The target was the YcgL domain-containing protein Maqu_1609 from Marinobacter nauticus, possibly just one domain of it: MTEREFVSVFRSSKKGDTYLFVRRGQKWDDLPEALRGIFGSPIHSMDLLLTPDKKLARTTGKEVLAAIEEKDFFLQMPEEQDTYIVDFKRKIEQHRK

The starting binder was an antibody Fv: VH: EVQLVQSGAEVKKPGASVKVSCKASGYNITYHVTHWVRQAPGQGLEWIGYIAPILDLTTYARKFQGRVTMTADTSTSTVYMELSSLRSEDTAVYYCARNMDDGKFRFLYWGQGTLVTVSS VL: DVQVTQSPSSLSASVGDRVTITCRSSQSVLNYDGNDDLSWYLHKPGKAPQLLIYEASNRASGVPDRFSGSGSGTDFTLTISSLQPEDFATYYCQQDYDSKITFGQGTKVEIK

Every structure and binding outcome here came from prediction, with nothing measured. Numbering is sequential along each chain.

The site centred on a target helix running from E33 to I38. Heavy-chain CDR-H1 met target P32, E33 and A34, while heavy-chain L55 sat in a hydrophobic patch formed by target L35, I38, F73 and L75. Heavy-chain F105 covered target G37 and I38, and the light chain reached target S13, K14, S41 and I43.

## Trial 1: heavy-chain L57K

Heavy-chain L57K, in CDR-H2, was predicted to be neutral, so the starting design remained the incumbent. Leucine had touched target I38 and M77, whereas lysine kept only M77. Its long aliphatic stem may have supplied enough packing.

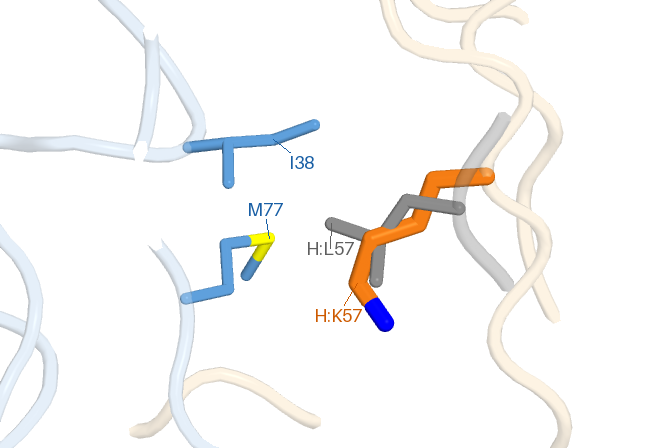
Heavy-chain L57K beside target I38 and M77, with the old side chain gray, the new one orange and target residues blue. The close-ups each come from a single predicted structure, whose polar contacts are dashed; the text goes by what most predictions agree on, which may be fewer bonds.

## Trial 2: light-chain S99F

With light-chain S99F, in CDR-L3, predicted affinity fell sharply. Serine had only grazed target K14, and the phenylalanine variant could not be placed on the target reliably. The ring may have been too bulky, although an uncertain structure cannot establish that.

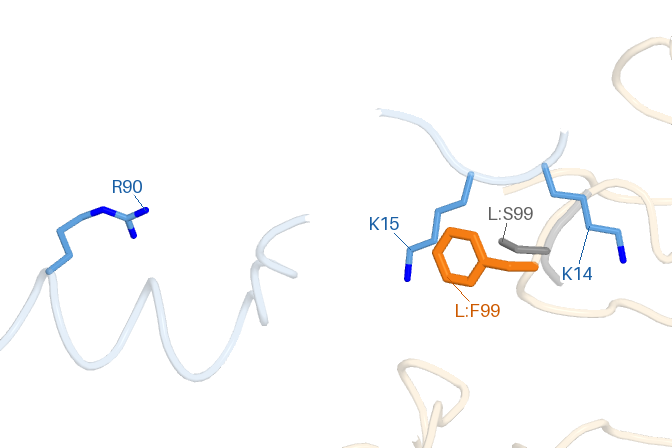
Light-chain S99F with target K14, K15 and R90.

## Trial 3: heavy-chain Y31R

Heavy-chain Y31R, in CDR-H1, was predicted to boost binding and entered the incumbent. Arginine preserved tyrosine's packing against target P32 and its backbone hydrogen bond with A34, while adding bonds to the backbones of target D30 and E33. A long, positive hydrogen-bond donor plausibly suited this acidic stretch.

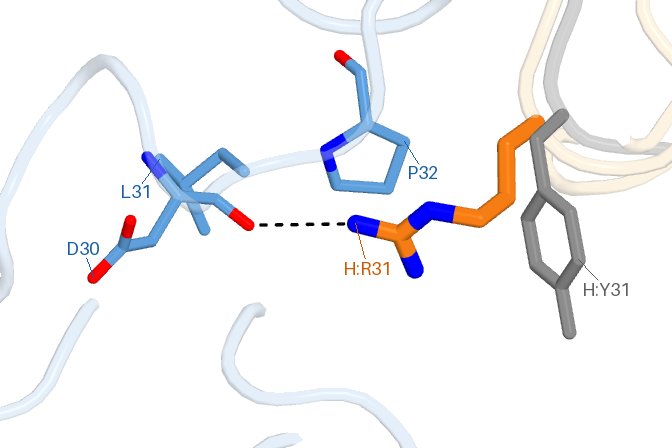
Heavy-chain Y31R with target D30, L31 and P32.

## Trial 4: heavy-chain L57M

Heavy-chain L57M was predicted to be deleterious. Methionine held target I38 but lost M77, and nearby heavy-chain L55 lost target L35. Disturbed packing in the hydrophobic patch may have been the cost.

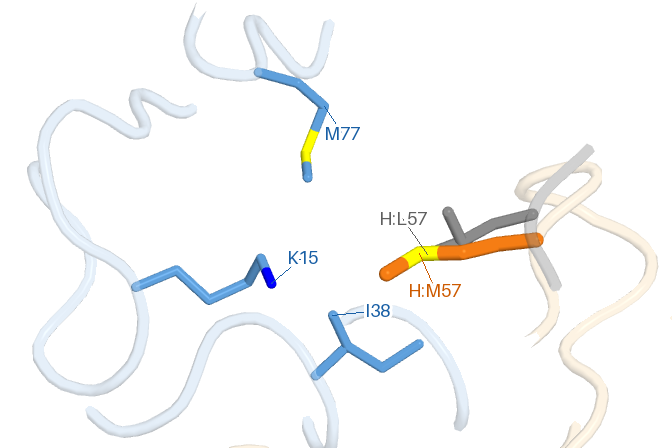
Heavy-chain L57M with target K15, I38 and M77.

## Trial 5: heavy-chain R31N, L55F and L57M

Together, heavy-chain R31N, L55F and L57M were predicted to diminish binding. The short asparagine gave up arginine's hydrogen bonds and its packing against target P32. Phenylalanine exchanged target L75 for A34, and methionine kept both of leucine's partners. Heavy-chain position 31 was the obvious suspect, but L57M had already fared poorly alone.

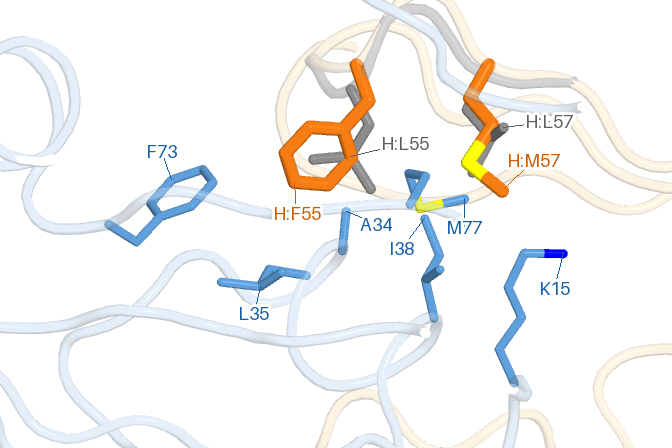
Heavy-chain L55F and L57M near target L35, I38, F73 and M77, with the old binder overlaid on the new pose.

## Trial 6: heavy-chain T30I, M100G and L108A

Heavy-chain T30I in CDR-H1, with M100G and L108A in CDR-H3, was predicted to be beneficial, and all three were carried forward. Methionine had brushed target E33, but none of the new residues made steady contact. Elsewhere, hydrogen bonds formed from heavy-chain I54 to target K71 and from light-chain D33 to target S41, while light-chain D96 lost its bond to target K14. The loops may have settled differently, though no single replacement could be credited.

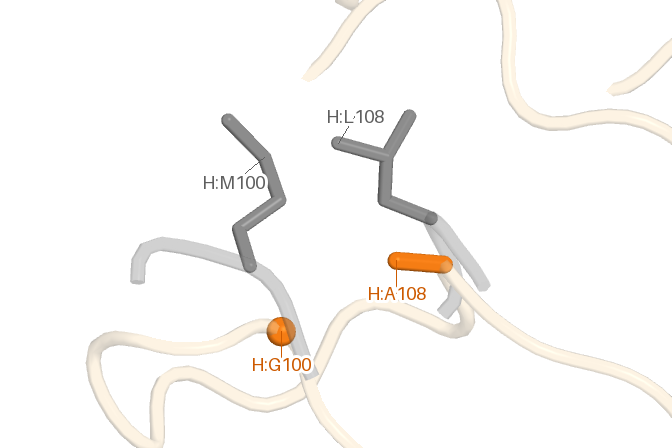
Heavy-chain M100G and L108A, with no target residue close enough to draw.

## Trial 7: light-chain K100I

After light-chain K100I, in CDR-L3, predicted affinity fell. Neither residue engaged the target steadily, and target K14 actually gained partners, including a salt bridge with light-chain D37. The contacts did not explain the decline.

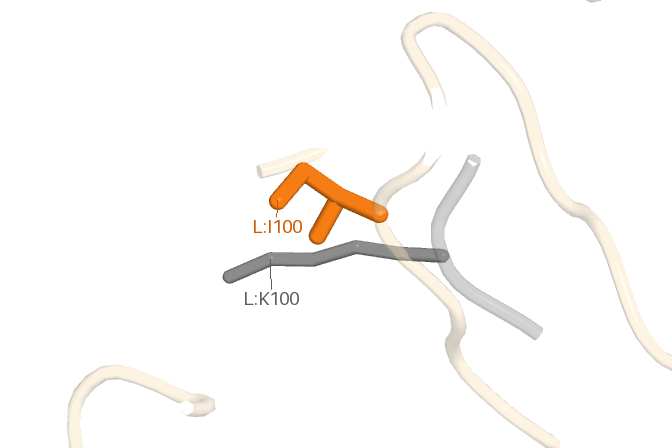
Light-chain K100I, with no target residue in drawing range.

## Trial 8: heavy-chain Y50F and L57E

The heavy-chain CDR-H2 pair Y50F and L57E was predicted to diminish binding. Phenylalanine rested on target I38 as tyrosine had, but glutamate lost leucine's contact there and approached target E80. Repulsion between the acids was a plausible cause, although loss of the tyrosine hydroxyl was never tested separately.

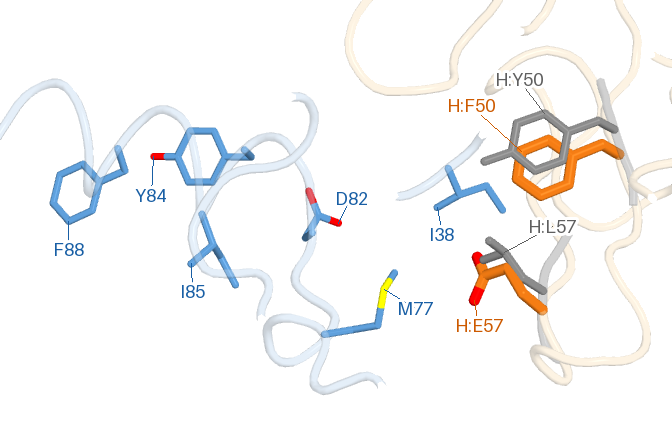
Heavy-chain Y50F and L57E with target residues including I38, M77 and D82.

## Trial 9: heavy-chain L57Q

Heavy-chain L57Q left predicted affinity about level, and the incumbent stood. Glutamine lay against target M77, whereas the incumbent's leucine touched target I38. Like the earlier lysine, it suggested that this position did not strictly need a hydrophobic residue.

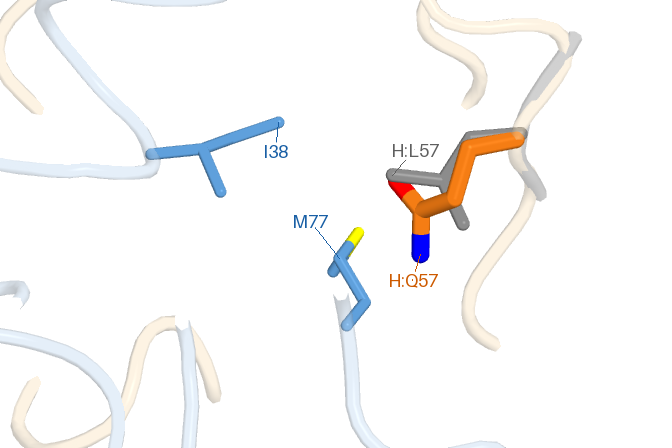
Heavy-chain L57Q with target I38 and M77, the old binder superimposed on the new pose.

## Trial 10: heavy-chain L57I

Heavy-chain L57I was predicted to be neutral and was not kept. The branched side chain traded target I38 for M77. Heavy-chain L55 also lost target I38, perhaps offset by new salt bridges from heavy-chain D56 and R62 to target K71 and E80, respectively.

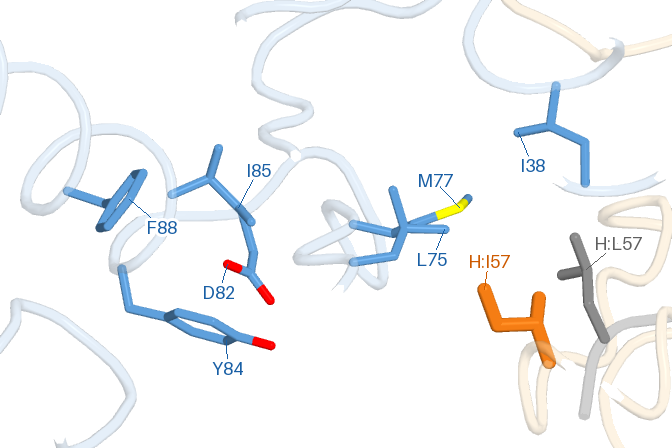
Heavy-chain L57I with target residues including I38, L75 and M77.

## Trial 11: heavy-chain R31D, H32Y and F105Y

With heavy-chain R31D, H32Y and F105Y, predicted affinity fell. Aspartate kept the backbone bonds to target E33 and A34 but lost D30 and P32. Heavy-chain Y32 still leaned on target E33, whereas heavy-chain Y105, in CDR-H3, came away from target G37 and I38, and the pose shifted. Either an acid facing an acidic stretch or a hydroxyl at a nonpolar contact could have contributed.

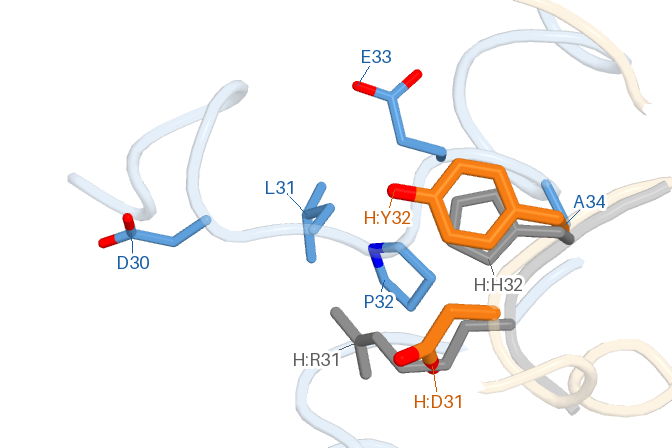
Heavy-chain R31D and H32Y with target D30 through A34.

## Trial 12: heavy-chain N99H and light-chain Y32T

Combining heavy-chain N99H in CDR-H3 with light-chain Y32T in CDR-L1 was predicted to be neutral, leaving the incumbent in place. Histidine skimmed target E33 and A34, where asparagine had made no steady contact. Threonine replaced the ring's packing against target S13, S41 and I43 with a hydrogen bond to the S13 backbone. The pose also moved, so new contacts elsewhere may have compensated.

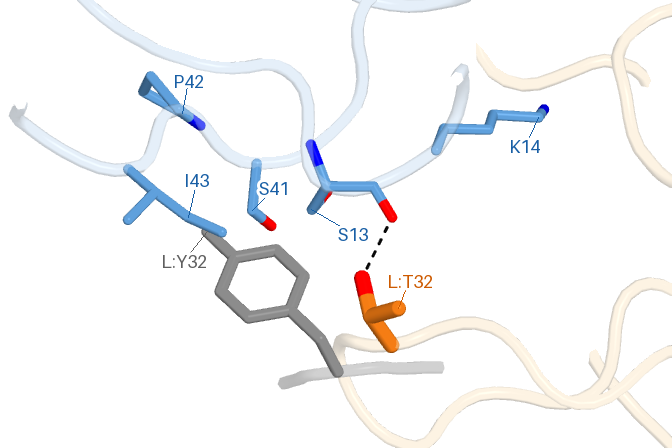
Light-chain Y32T with target S13, K14, S41, P42 and I43.

## Trial 13: light-chain D36N and A60E

With light-chain D36N in CDR-L1 and A60E in CDR-L2, predicted affinity rose, and both joined the incumbent. Neither position touched the target steadily before or after. However, light-chain D37 gained a salt bridge to target K14, and light-chain N31 and D33 settled against target K14 and S41, respectively. This suggested an indirect effect on CDR-L1.

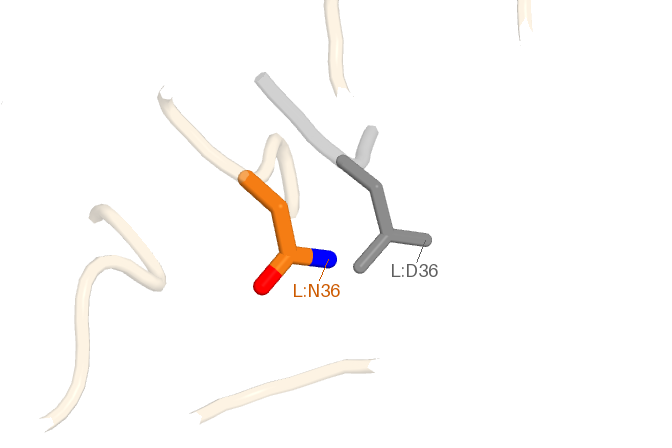
Light-chain D36N, with no target residue near enough to show.

## Trial 14: heavy-chain R106Y

Heavy-chain R106Y, in CDR-H3, made little difference to predicted affinity and was not retained. Neither side chain had a stable target partner. Trial 13's new contacts disappeared, possibly balanced by a salt bridge between heavy-chain D56 and target K71.

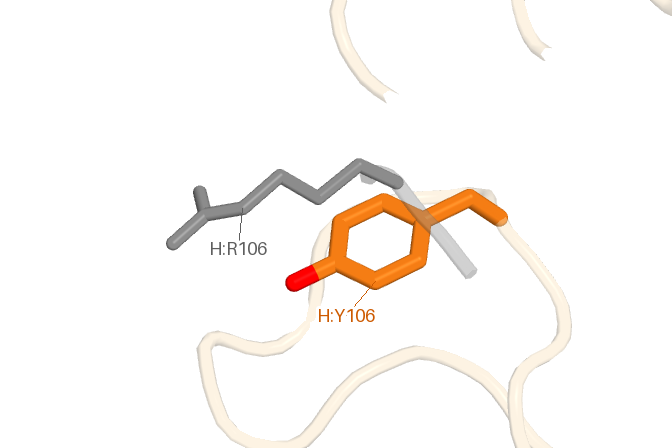
Heavy-chain R106Y, with no target residue close enough to draw.

## Trial 15: heavy-chain L57K and D101R, light-chain Y32N

Heavy-chain L57K and D101R plus light-chain Y32N were predicted to be deleterious. Lysine packed against target M77, which leucine now only brushed. Arginine, in CDR-H3, merely grazed target E33 as aspartate had, so reversing the charge produced no salt bridge. Asparagine swapped packing against target S13 for a bond to its backbone. Heavy-chain F105 also lost target G37, and target K14 lost light-chain partners, leaving the blame unresolved.

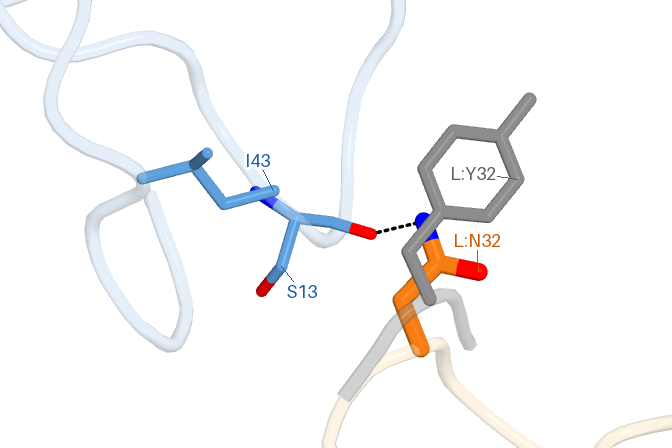
Light-chain Y32N with target S13 and I43.

## Trial 16: light-chain V29A

Light-chain V29A, in CDR-L1, was predicted to boost binding and was carried forward. Neither residue contacted the target steadily, so the smaller side chain may have let the loops rearrange. Light-chain S99 gained a hydrogen bond to target K14, but trial 13's new contacts vanished, making the explanation partial at best.

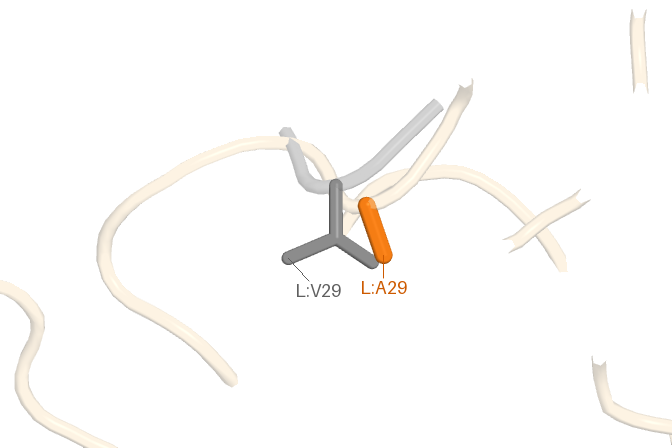
Light-chain V29A, with the old binder overlaid on the new pose and no target residue in range.

## Trial 17: heavy-chain R31Y

On the heavy-chain reversion R31Y, predicted affinity fell steeply. In the incumbent, arginine bonded to the backbones of target D30, L31, E33 and A34 and formed a salt bridge with E33. Tyrosine retained only the target A34 bond and the P32 packing. Together with trial 3, this isolated arginine's predicted advantage in different backgrounds.

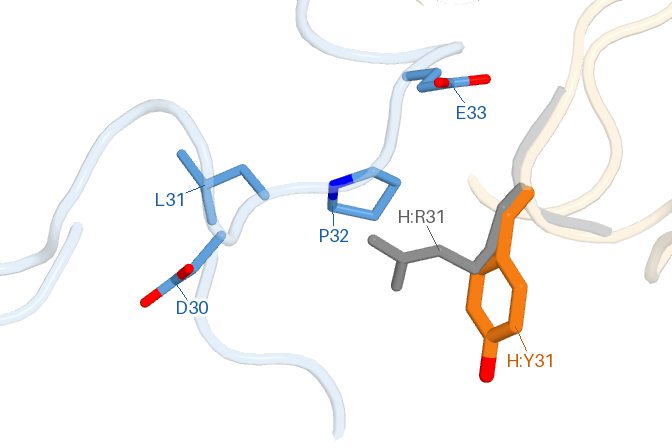
Heavy-chain R31Y with target D30, L31, P32 and E33.

## Trial 18: heavy-chain V33I and L57Q

Heavy-chain V33I and L57Q were predicted to be neutral together, so the incumbent stayed. In CDR-H1, the larger isoleucine reached target I38 as well as valine's partner, target A34. Glutamine gave up leucine's packing against target M77. The changes may have cancelled, or each may have mattered little.

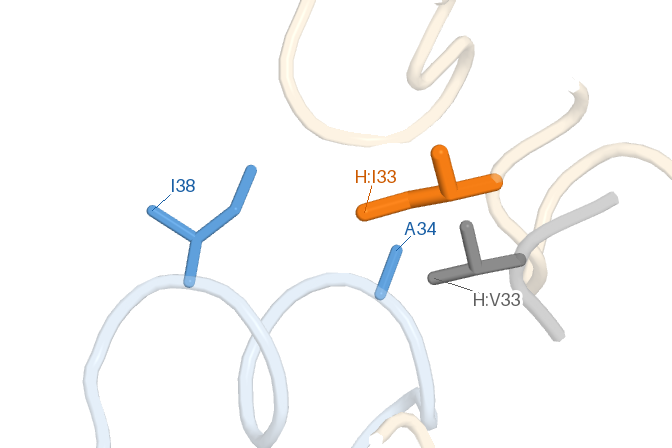
Heavy-chain V33I with target A34 and I38.

## The resulting design

The best design came from trial 16, with predicted binding far above the start and a confidently modelled interface. It carried heavy-chain T30I, Y31R, M100G and L108A, and light-chain V29A, D36N and A60E.

Its sequence was: VH: EVQLVQSGAEVKKPGASVKVSCKASGYNIIRHVTHWVRQAPGQGLEWIGYIAPILDLTTYARKFQGRVTMTADTSTSTVYMELSSLRSEDTAVYYCARNGDDGKFRFAYWGQGTLVTVSS VL: DVQVTQSPSSLSASVGDRVTITCRSSQSALNYDGNNDLSWYLHKPGKAPQLLIYEASNRESGVPDRFSGSGSGTDFTLTISSLQPEDFATYYCQQDYDSKITFGQGTKVEIK

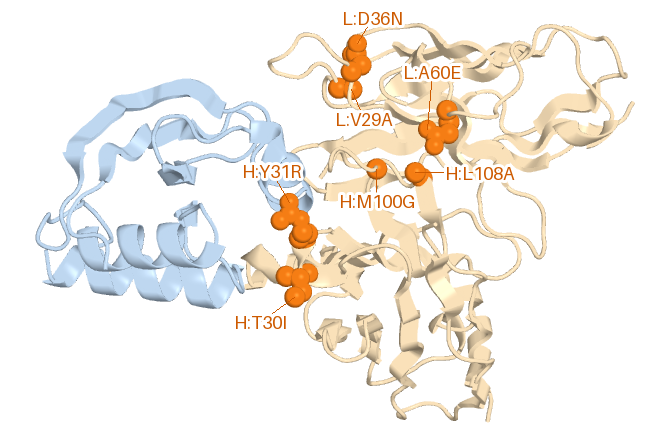
The final complex, with the target pale blue, the binder pale orange and side chains that differ from the start as orange spheres.

The predictions most clearly favored arginine at heavy-chain 31, reaching the target's D30 and L31 backbone and its acidic E33. The favored design also covered the patch around target I38 with hydrophobic or aromatic side chains at heavy-chain Y50, I54, L55 and F105, though none was varied alone. On the polar flank, light-chain D96 and D98 paired with target K14 and K15, while light-chain S99 and D33 hydrogen-bonded to target K14 and S41. Replacements outside direct contact also improved predicted binding.

Heavy-chain 57 tolerated lysine, glutamine and isoleucine, but the predictions disfavored methionine and possibly glutamate there. They also argued against isoleucine at light-chain 100 and, most strongly, against a bulky phenylalanine at light-chain 99 or a return to tyrosine at heavy-chain 31.